The target is Peptidase M23 from Streptomyces.

Target sequence: MRMKRTLALLVASAAVTLGMATPASAYACNTGFFCLYYNSNQGGARWFTDGDVPNLAGEIFTTWANGEGEPVKNNAASTQNASNYCYRVYYNSYYAGPYDTVQAHTSRNLVNTYNNNASVRDLIC

Starting minibinder sequence: RRRYRFRFSADVSDLADAFAELRAALRRRAAARGRRVSDFSQDELELLYRAFLRAKLRRFGREGLSPAESYRRFRRVVDSA

The two are predicted to dock like this:
């Protein structure tokens, strides 16, 4: 019986890590942008773009949530596309290798590029 | 493809001047809107960081300041402004 309360406290401690209480919906992707998220289900810190990024090296998650300050490259788990364009997330830099397609105005977890992502671009799908 | 732009000088003499410009820009924007720097939204701070980094990228490269370290210093200025 005593162990069950310990697990609940650990979850609460994780929520306090960055002094931010609510990482997911409080950081919804801005209209017109494409967003990558550190955690699945649009959770954690966000990174955003309004166009092509041929190399995610040097991009940083800057939202005050889980993953803040971490490199974006190879660390994004999910997406929200708030733009009118289709986006693709690629395994390799310069739009190469396996990819995930994200339709305009949709959100999804990455599958082929889950935590293995190096470039993004918009396109017409 | 509209980018949200803030204006920073690309031509600064050193890192201290770059971050002083950042502190001044934060305070000026807060004052112009009757706010404190602590009142800026995450959206505003993220856009400001992106504009700041892109303007200073060459200087930071010459100084050996990684993107991660530039962000850590940016965050310290925000916290202290």
């Amino acid at each position: 019986m005593r162990m069950k309360r310990t697990l609940a406290l650990l979850v609460a401690s994780a929520a306090v890590t960055l002094g931010m209480a609510t990482p997911a919906s409080a950081y919804a992707c801005n209209t017109g942008f494409f967003c990558l998220y550190y955690n699945s289900n649009q959770g954690g810190a966000r990174w955003f773009t309004d166009g092509d990024v041929p190399n995610l090296a040097g991009e940083i998650f800057t939202t005050w949530a889980n993953g803040e300050g971490e490199p974006v490259k190879n660390n994004a788990a999910s997406t929200q596309n708030a733009s009118n364009y289709c986006y693709r997330v690629y395994y390799n830099s310069y739009y190469a290798g396996p990819y995930d397609t994200v339709q305009a105005h949709t959100s999804r977890n990455l599958v082929n590029t889950y935590n293995n992502n190096a470039s993004v671009r918009d396109l017409i799908c | 493809r509209r980018r949200y732009r803030f204006r920073f000088s690309a031509d600064v003499s050193d890192l201290a001047d770059a971050f002083a410009e950042l502190r001044a820009a934060l305070r000026r924007r807060a004052a112009a809107r009757g706010r404190r720097v602590s009142d800026f939204s995450q959206d505003e701070l993220e856009l400001l960081y992106r504009a700041f980094l892109r303007a200073k990228l060459r200087r930071f490269g010459r100084e050996g300041l990684s993107p991660a370290e530039s962000y850590r210093r940016f965050r310290r200025v925000v916290d202290s402004a």

All structures are computed, and each change in binding reflects how a model rates the variant's interface, not a measurement.

The first mutant, Y71H, is predicted to be very harmful. In helix 3 of the binder, Tyr71 lies against the target's Ile60, Thr62, Glu68 and Gly69, with hydrogen bonds to Glu68 and the backbone of Thr62. With histidine there, no reliable bound arrangement emerges. The smaller ring probably cannot cover this loop and still reach the tyrosine's polar partners. The starting design remains the running best.

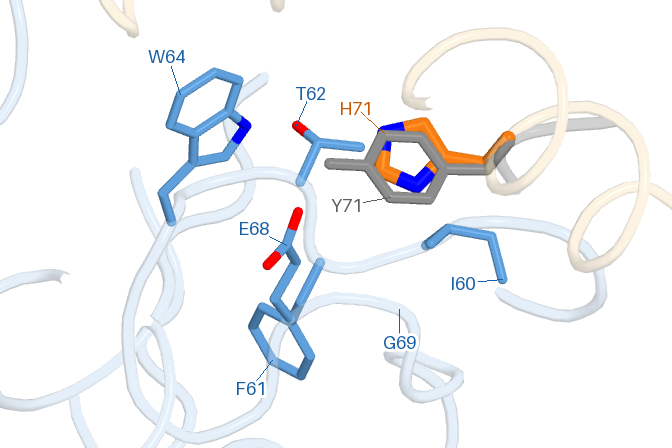
Y71H laid onto the earlier pose, with the old side chain in gray, the new one in orange, and target residues including Ile60, Thr62 and Glu68 in blue. These views use one predicted model apiece and draw its polar contacts as dashes; the text counts only contacts that most of the models share.

With L47M, the modelled interaction gets stronger, and this mutant becomes the running best. Leucine and methionine at this helix 2 position both rest on Phe48, in a strand of the target. The partner is unchanged, but the flexible, unbranched methionine may fit the aromatic ring more closely.

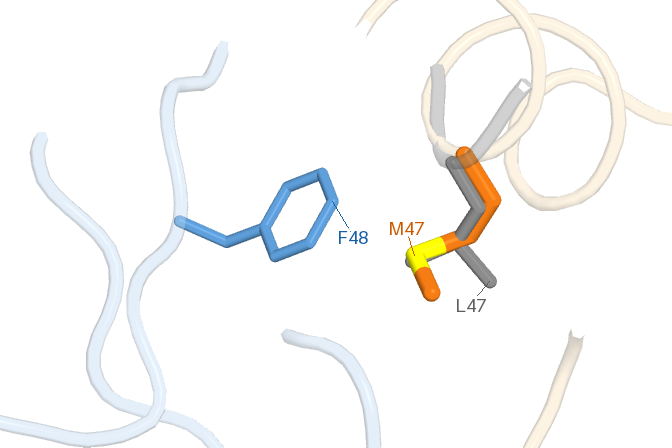
L47M beside the target's Phe48.

The pair R1F and R50T is predicted to impair binding severely and is dropped. The binder's Arg1, in a loop, grazes the target's Phe33, while its Arg50 lies against the target's Phe48 and hydrogen-bonds to that residue's backbone. The mutant cannot be placed with confidence. Threonine may be too short to reach the strand, though either mutation could be responsible.

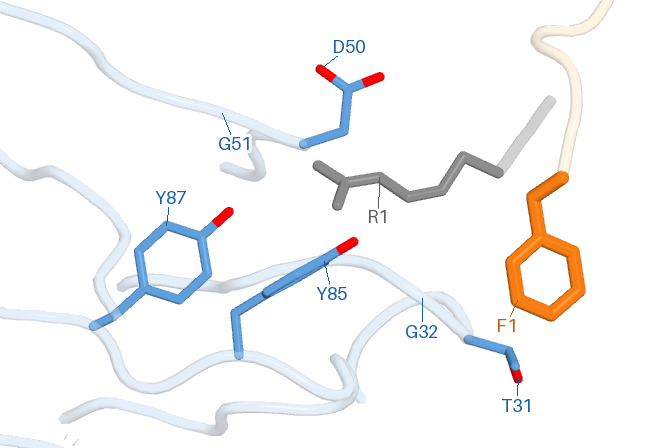
R1F laid onto the earlier pose, with target residues including Thr31, Asp50 and Tyr85.

Together, E44Y and A68S are predicted to be strongly deleterious, and neither is kept. The binder's Glu44 has no lasting contact with the target, and its Ala68 only brushes the target's Ile60 and Gly69. Such sparse contacts do not explain why the mutant lacks a dependable binding mode.

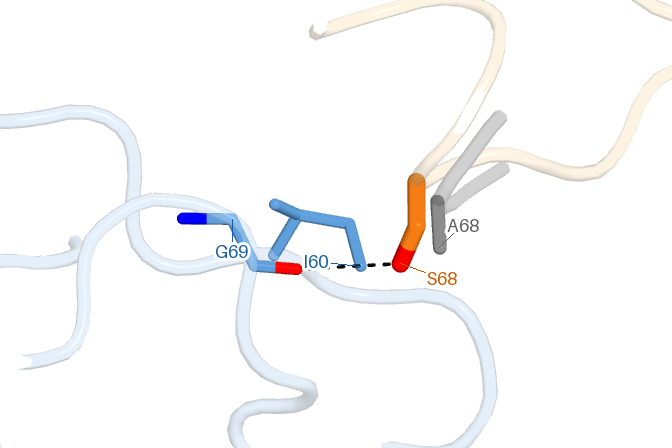
A68S near the target's Ile60 and Gly69.

Combining R50Q with L57R is predicted to be beneficial, and both enter the running best. The binder's Gln50 keeps the arginine's packing and backbone hydrogen bond with the target's Phe48, so those contacts need no positive charge. Farther along helix 2, Arg57 lightly touches the target's Gly58 and Glu59, where leucine had no steady partner. The binder's Glu46 also trades a hydrogen bond to the backbone of the target's Thr63 for one to Thr62. The gain cannot be assigned to either mutation alone.

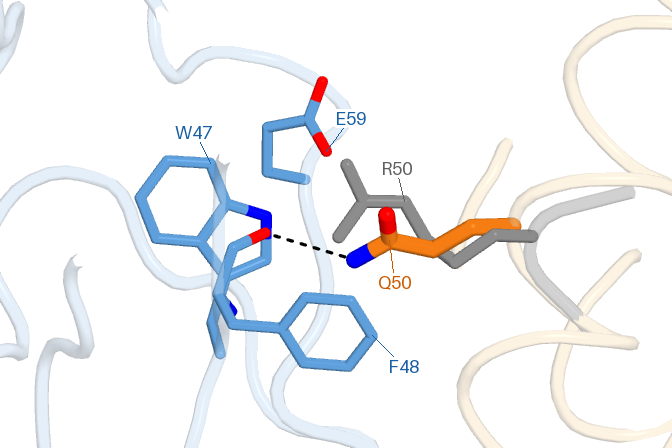
R50Q with the target's Trp47, Phe48 and Glu59.

The charge reversal E46R makes the modelled interaction much weaker and is discarded. The binder's Glu46 forms a salt bridge with the target's Arg46, hydrogen-bonds to its Thr62 and Thr63, and lies against its Phe48. Arginine would bring a longer, positive side chain up to another positive charge, a likely reason that no convincing complex is predicted.

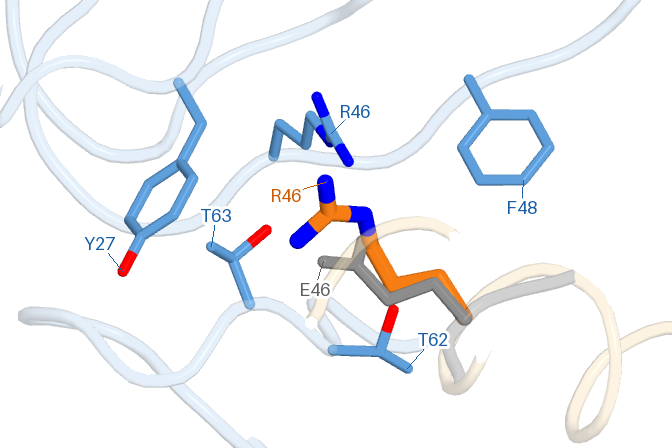
E46R laid onto the earlier pose, with target residues including Arg46, Thr62 and Thr63.

A mutant carrying Y49M, P67L and R75I is predicted to be very harmful, leaving the running best unchanged. The binder's Met49 still meets the target's Thr62, and its Leu67 adds the target's Pro71 to the proline's contacts with Gly58 and Ile60. The binder's Ile75, however, gives up the arginine's hold on the target's Trp64 and Glu68 and lies against the target's Arg2 and Met3 instead. The whole binder shifts, gaining contacts along target residues Gly58 to Ile60 but losing hydrogen bonds to the backbones of Trp64 and Phe48. The new contacts apparently fail to replace the old, though no single mutation can be blamed.

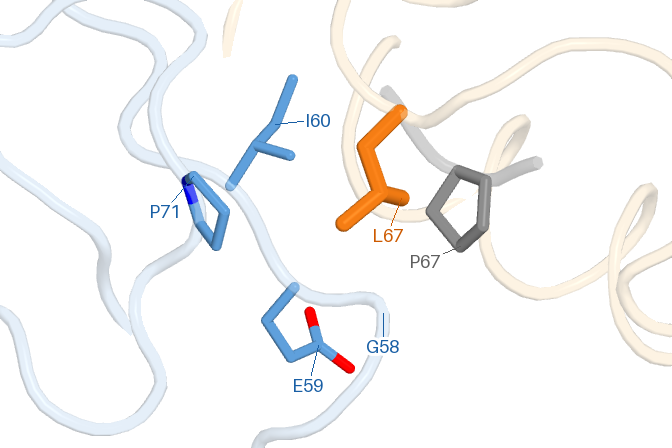
P67L with the target's Gly58, Glu59, Ile60 and Pro71.

On its own, R75L is predicted to impair binding greatly and is not retained. From helix 3, the binder's Arg75 lies against the target's Trp64 and forms a salt bridge with its Glu68. The leucine mutant finds no reliable placement. Leucine offers nonpolar surface but neither the charge nor the reach of arginine, which suggests that hydrophobicity alone is insufficient here.

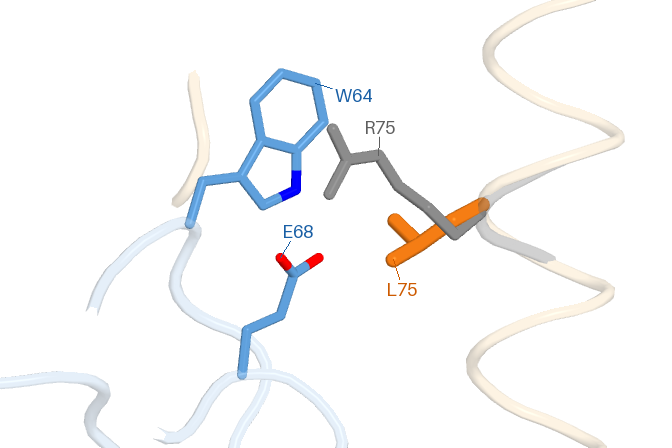
R75L laid onto the earlier pose, beside the target's Trp64 and Glu68.

Q42F is predicted to be strongly deleterious and is set aside. In helix 2, the binder's Gln42 fits against the target's Tyr27, Thr63 and Trp64 and hydrogen-bonds to the Trp64 backbone. Aromatic neighbours might seem to invite phenylalanine, yet the mutant has no well-defined bound position. The ring cannot make the amide's hydrogen bond and may also be too bulky.

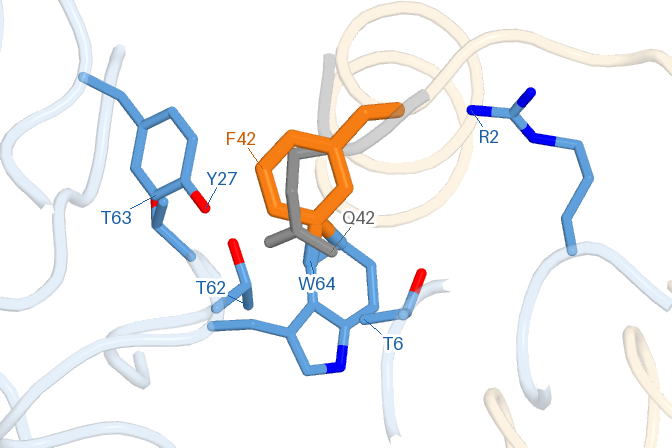
Q42F among target residues including Tyr27, Thr63 and Trp64.

A68V is predicted to improve binding and joins the running best. Alanine at this helix 3 position scarcely reaches the target's Ile60, whereas valine settles against the target's Pro71. A slightly larger nonpolar side chain plausibly fills space beside the proline ring.

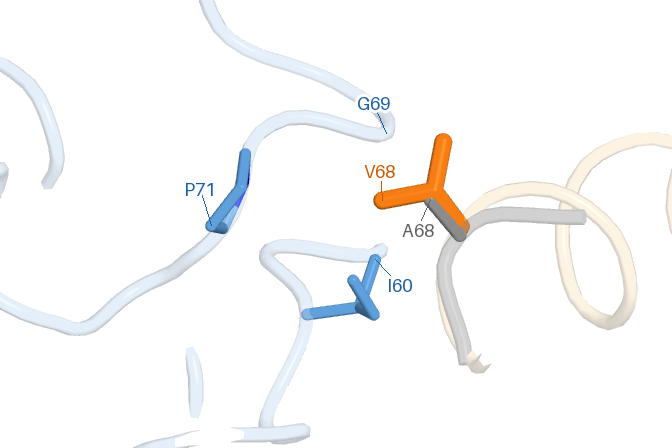
A68V with the target's Ile60, Gly69 and Pro71.

The triple mutation L15P, D17A and G61R is predicted to be helpful, and all three are carried forward. Binder positions 15 and 17 lie in helix 1 and position 61 in helix 2, and none has a steady target contact before or after. Elsewhere, the binder's Arg3 loses a salt bridge to the target's Asp50, and its Arg57 loses a hydrogen bond to the backbone of the target's Gly58. The contacts do not account for the gain.

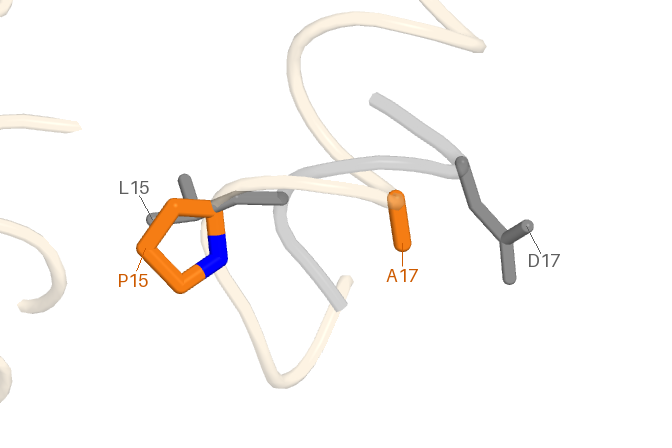
L15P and D17A, with no target residue close enough to be drawn.

A24D is predicted to be neutral, so the running best keeps its alanine. Neither side chain at this helix 1 position engages the target, which is consistent with the added charge making little difference.

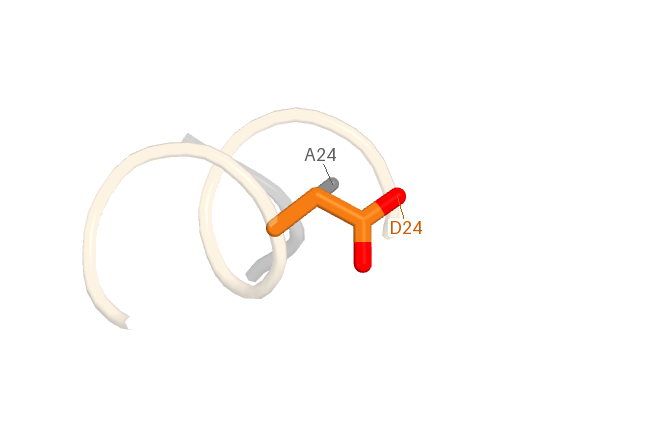
A24D, with no target residue near enough to show.

When Q50F, Y71F and R75E are made together, the modelled interaction gets far weaker, and the mutant is rejected. Each removes a polar group used at the interface: the amide that bonds to the backbone of the target's Phe48, and the hydroxyl and positive charge directed at the target's Glu68. The binder's new Glu75 may also repel that glutamate. No trustworthy complex results, and the three effects cannot be separated.

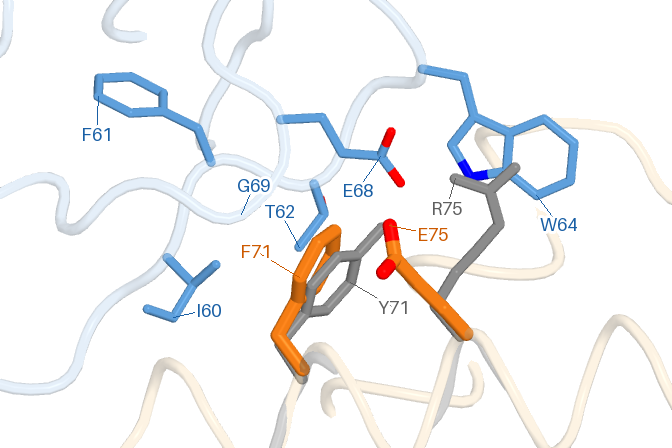
Y71F and R75E laid onto the earlier pose, with target residues including Thr62, Trp64 and Glu68.

K56V is predicted to be very harmful and is not kept. Neither lysine nor valine at this helix 2 position touches the target steadily, yet contacts earlier in the helix disappear. The binder's Gln42 and Glu46 stop packing against the target's Thr63 and Arg46, respectively, and its Asp43 loses a hydrogen bond to the target's Asn30. Valine is branched near the backbone and suits helices poorly, so it may disturb the helix that presents these residues.

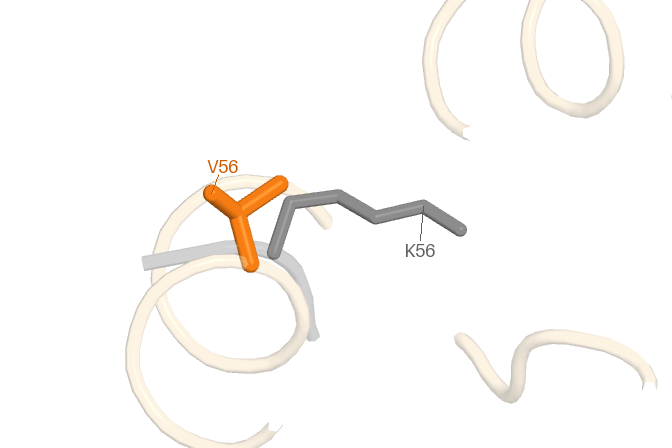
K56V, with no target residue within drawing range.

Y49E is predicted to impair binding severely, and the tyrosine stays. The binder's Tyr49 rests on the target's Thr62, while the glutamate mutant cannot be positioned reliably. Replacing a broad ring with a carboxylate probably sacrifices packing and puts a charge where it has no partner.

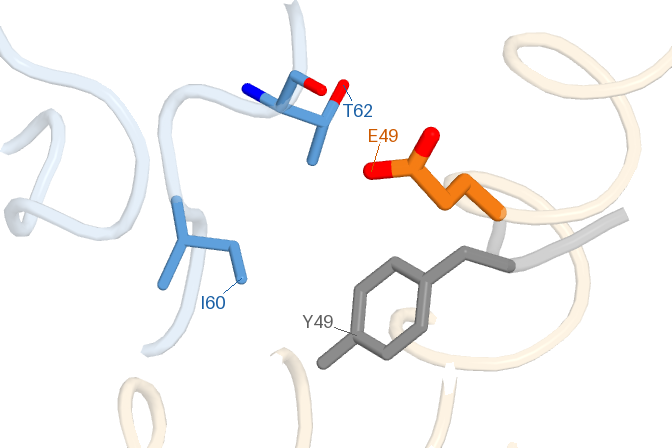
Y49E beside the target's Ile60 and Thr62.

The combination of R36P, Q50L and R58S is predicted to be strongly deleterious and is dropped. The binder's Arg36 and Arg58 have no persistent target contacts, but its Gln50 bonds to the backbone of the target's Phe48, as a leucine side chain cannot. That loss could explain the absence of a credible complex, although the other mutations might also alter the binder's fold.

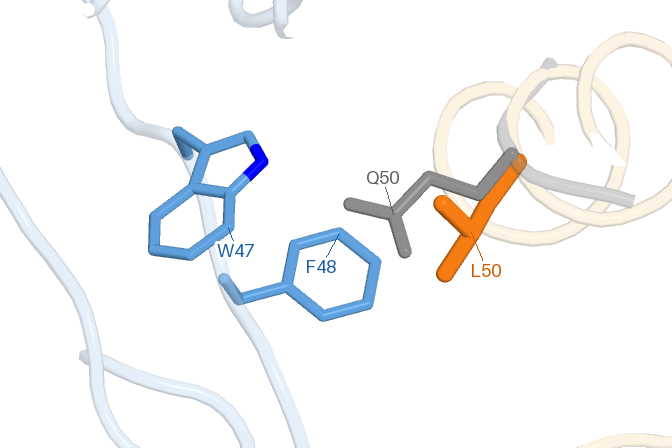
Q50L next to the target's Trp47 and Phe48.

With R7P and L53A, the modelled interaction gets stronger, giving a new running best. Binder position 7, in a loop, has no steady target contact with either side chain, and shortening the binder's Leu53 removes a glancing touch on the target's Gly58. The binder's Glu46 regains its hydrogen bond to the backbone of the target's Thr63, while its Arg57 loses a salt bridge to the target's Glu59. Helix 2 may sit a little differently, but neither mutation can be credited separately.

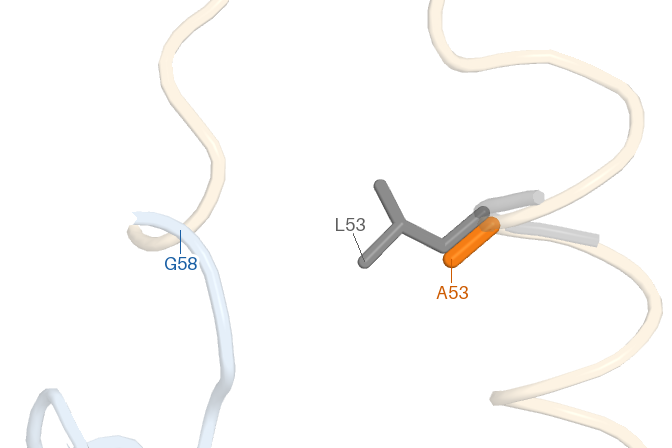
L53A near the target's Gly58.

E46Q is predicted to be harmful, so glutamate is retained. The binder's Gln46 still hydrogen-bonds to the target's Arg46 and Thr62 and lies against its Arg46 and Phe48, but the salt bridge and the bonds to the target's Thr63 are gone. The binder's Val78 also leaves the target's Trp64. Since glutamine nearly matches glutamate in shape, the charge appears to matter: removing it is costly, and reversing it, as in E46R, costs more.

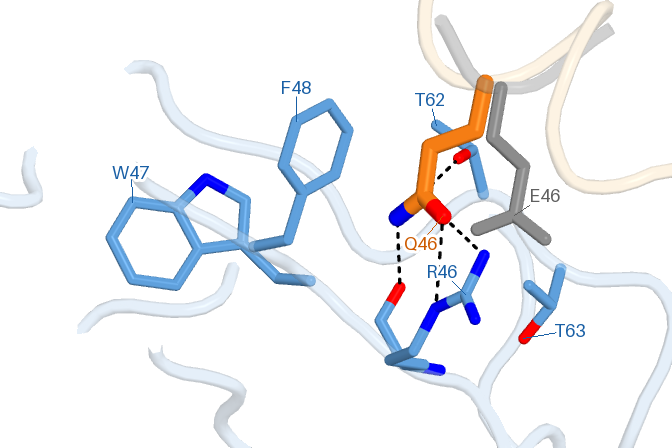
E46Q with target residues including Arg46, Phe48, Thr62 and Thr63.

Pairing L45Y with E46L is predicted to impair binding greatly, and neither is adopted. The binder's Leu45 lies against the target's Trp64, where tyrosine may be crowded. Leucine at binder position 46 can supply neither the salt bridge to the target's Arg46 nor the hydrogen bonds to its Thr62 and Thr63. The lack of a reliable complex fits the other mutations of Glu46, though L45Y may contribute.

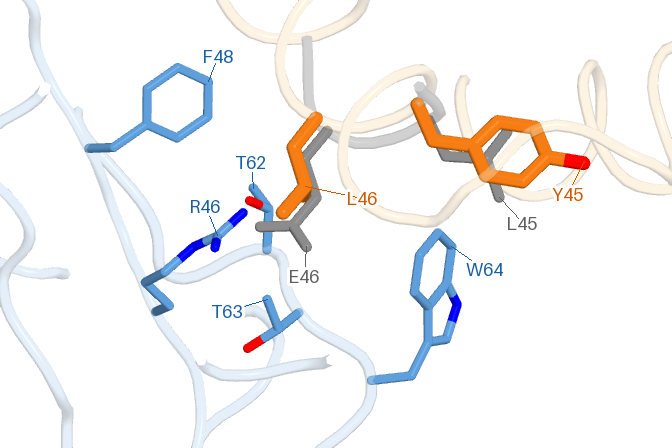
L45Y and E46L with target residues including Arg46, Thr63 and Trp64.

The best design overall carries R7P, L15P, D17A, L47M, R50Q, L53A, L57R, G61R and A68V. Its interface is modelled with confidence, and its predicted binding is far better than that of the starting design.

Final sequence: RRRYRFPFSADVSDPAAAFAELRAALRRRAAARGRRVSDFSQDELEMLYQAFARAKRRRFRREGLSPVESYRRFRRVVDSA

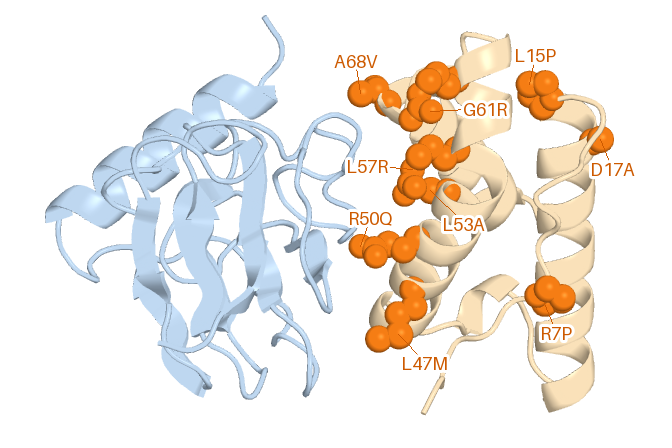
The final complex, with the target in pale blue, the binder in pale orange, and side chains that differ from the start as orange spheres.

The predictions favor a binder that uses helices 2 and 3 to meet the target's strand from Arg46 to Phe48 and its loop residues from Gly58 to Pro71. On helix 2, they favor glutamate at position 46, facing the target's Arg46, Thr62 and Thr63, and glutamines at 42 and 50, which reach the backbone of the target's Trp64 and Phe48. Methionine is preferred to leucine at 47, against the target's Phe33 and Phe48, and tyrosine suits 49, over the target's Ile60 and Thr62.

On helix 3, the favored side chains are valine at 68 against the target's Pro71, tyrosine at 71 for both packing and hydrogen bonding, and arginine at 75 to span the target's Trp64 and Glu68. The binder's Asp43, Leu45, Pro67 and Val78 complete the interface, but none is mutated alone, so their preferences remain open.

The predictions disfavor removing or reversing the charges at binder positions 46 and 75, exchanging hydrogen-bonding side chains for purely nonpolar ones, and placing an acid at 49. Positions outside the interface often accept change, but valine at 56 is one to avoid, perhaps because it unsettles the helix that carries so much of the binding surface.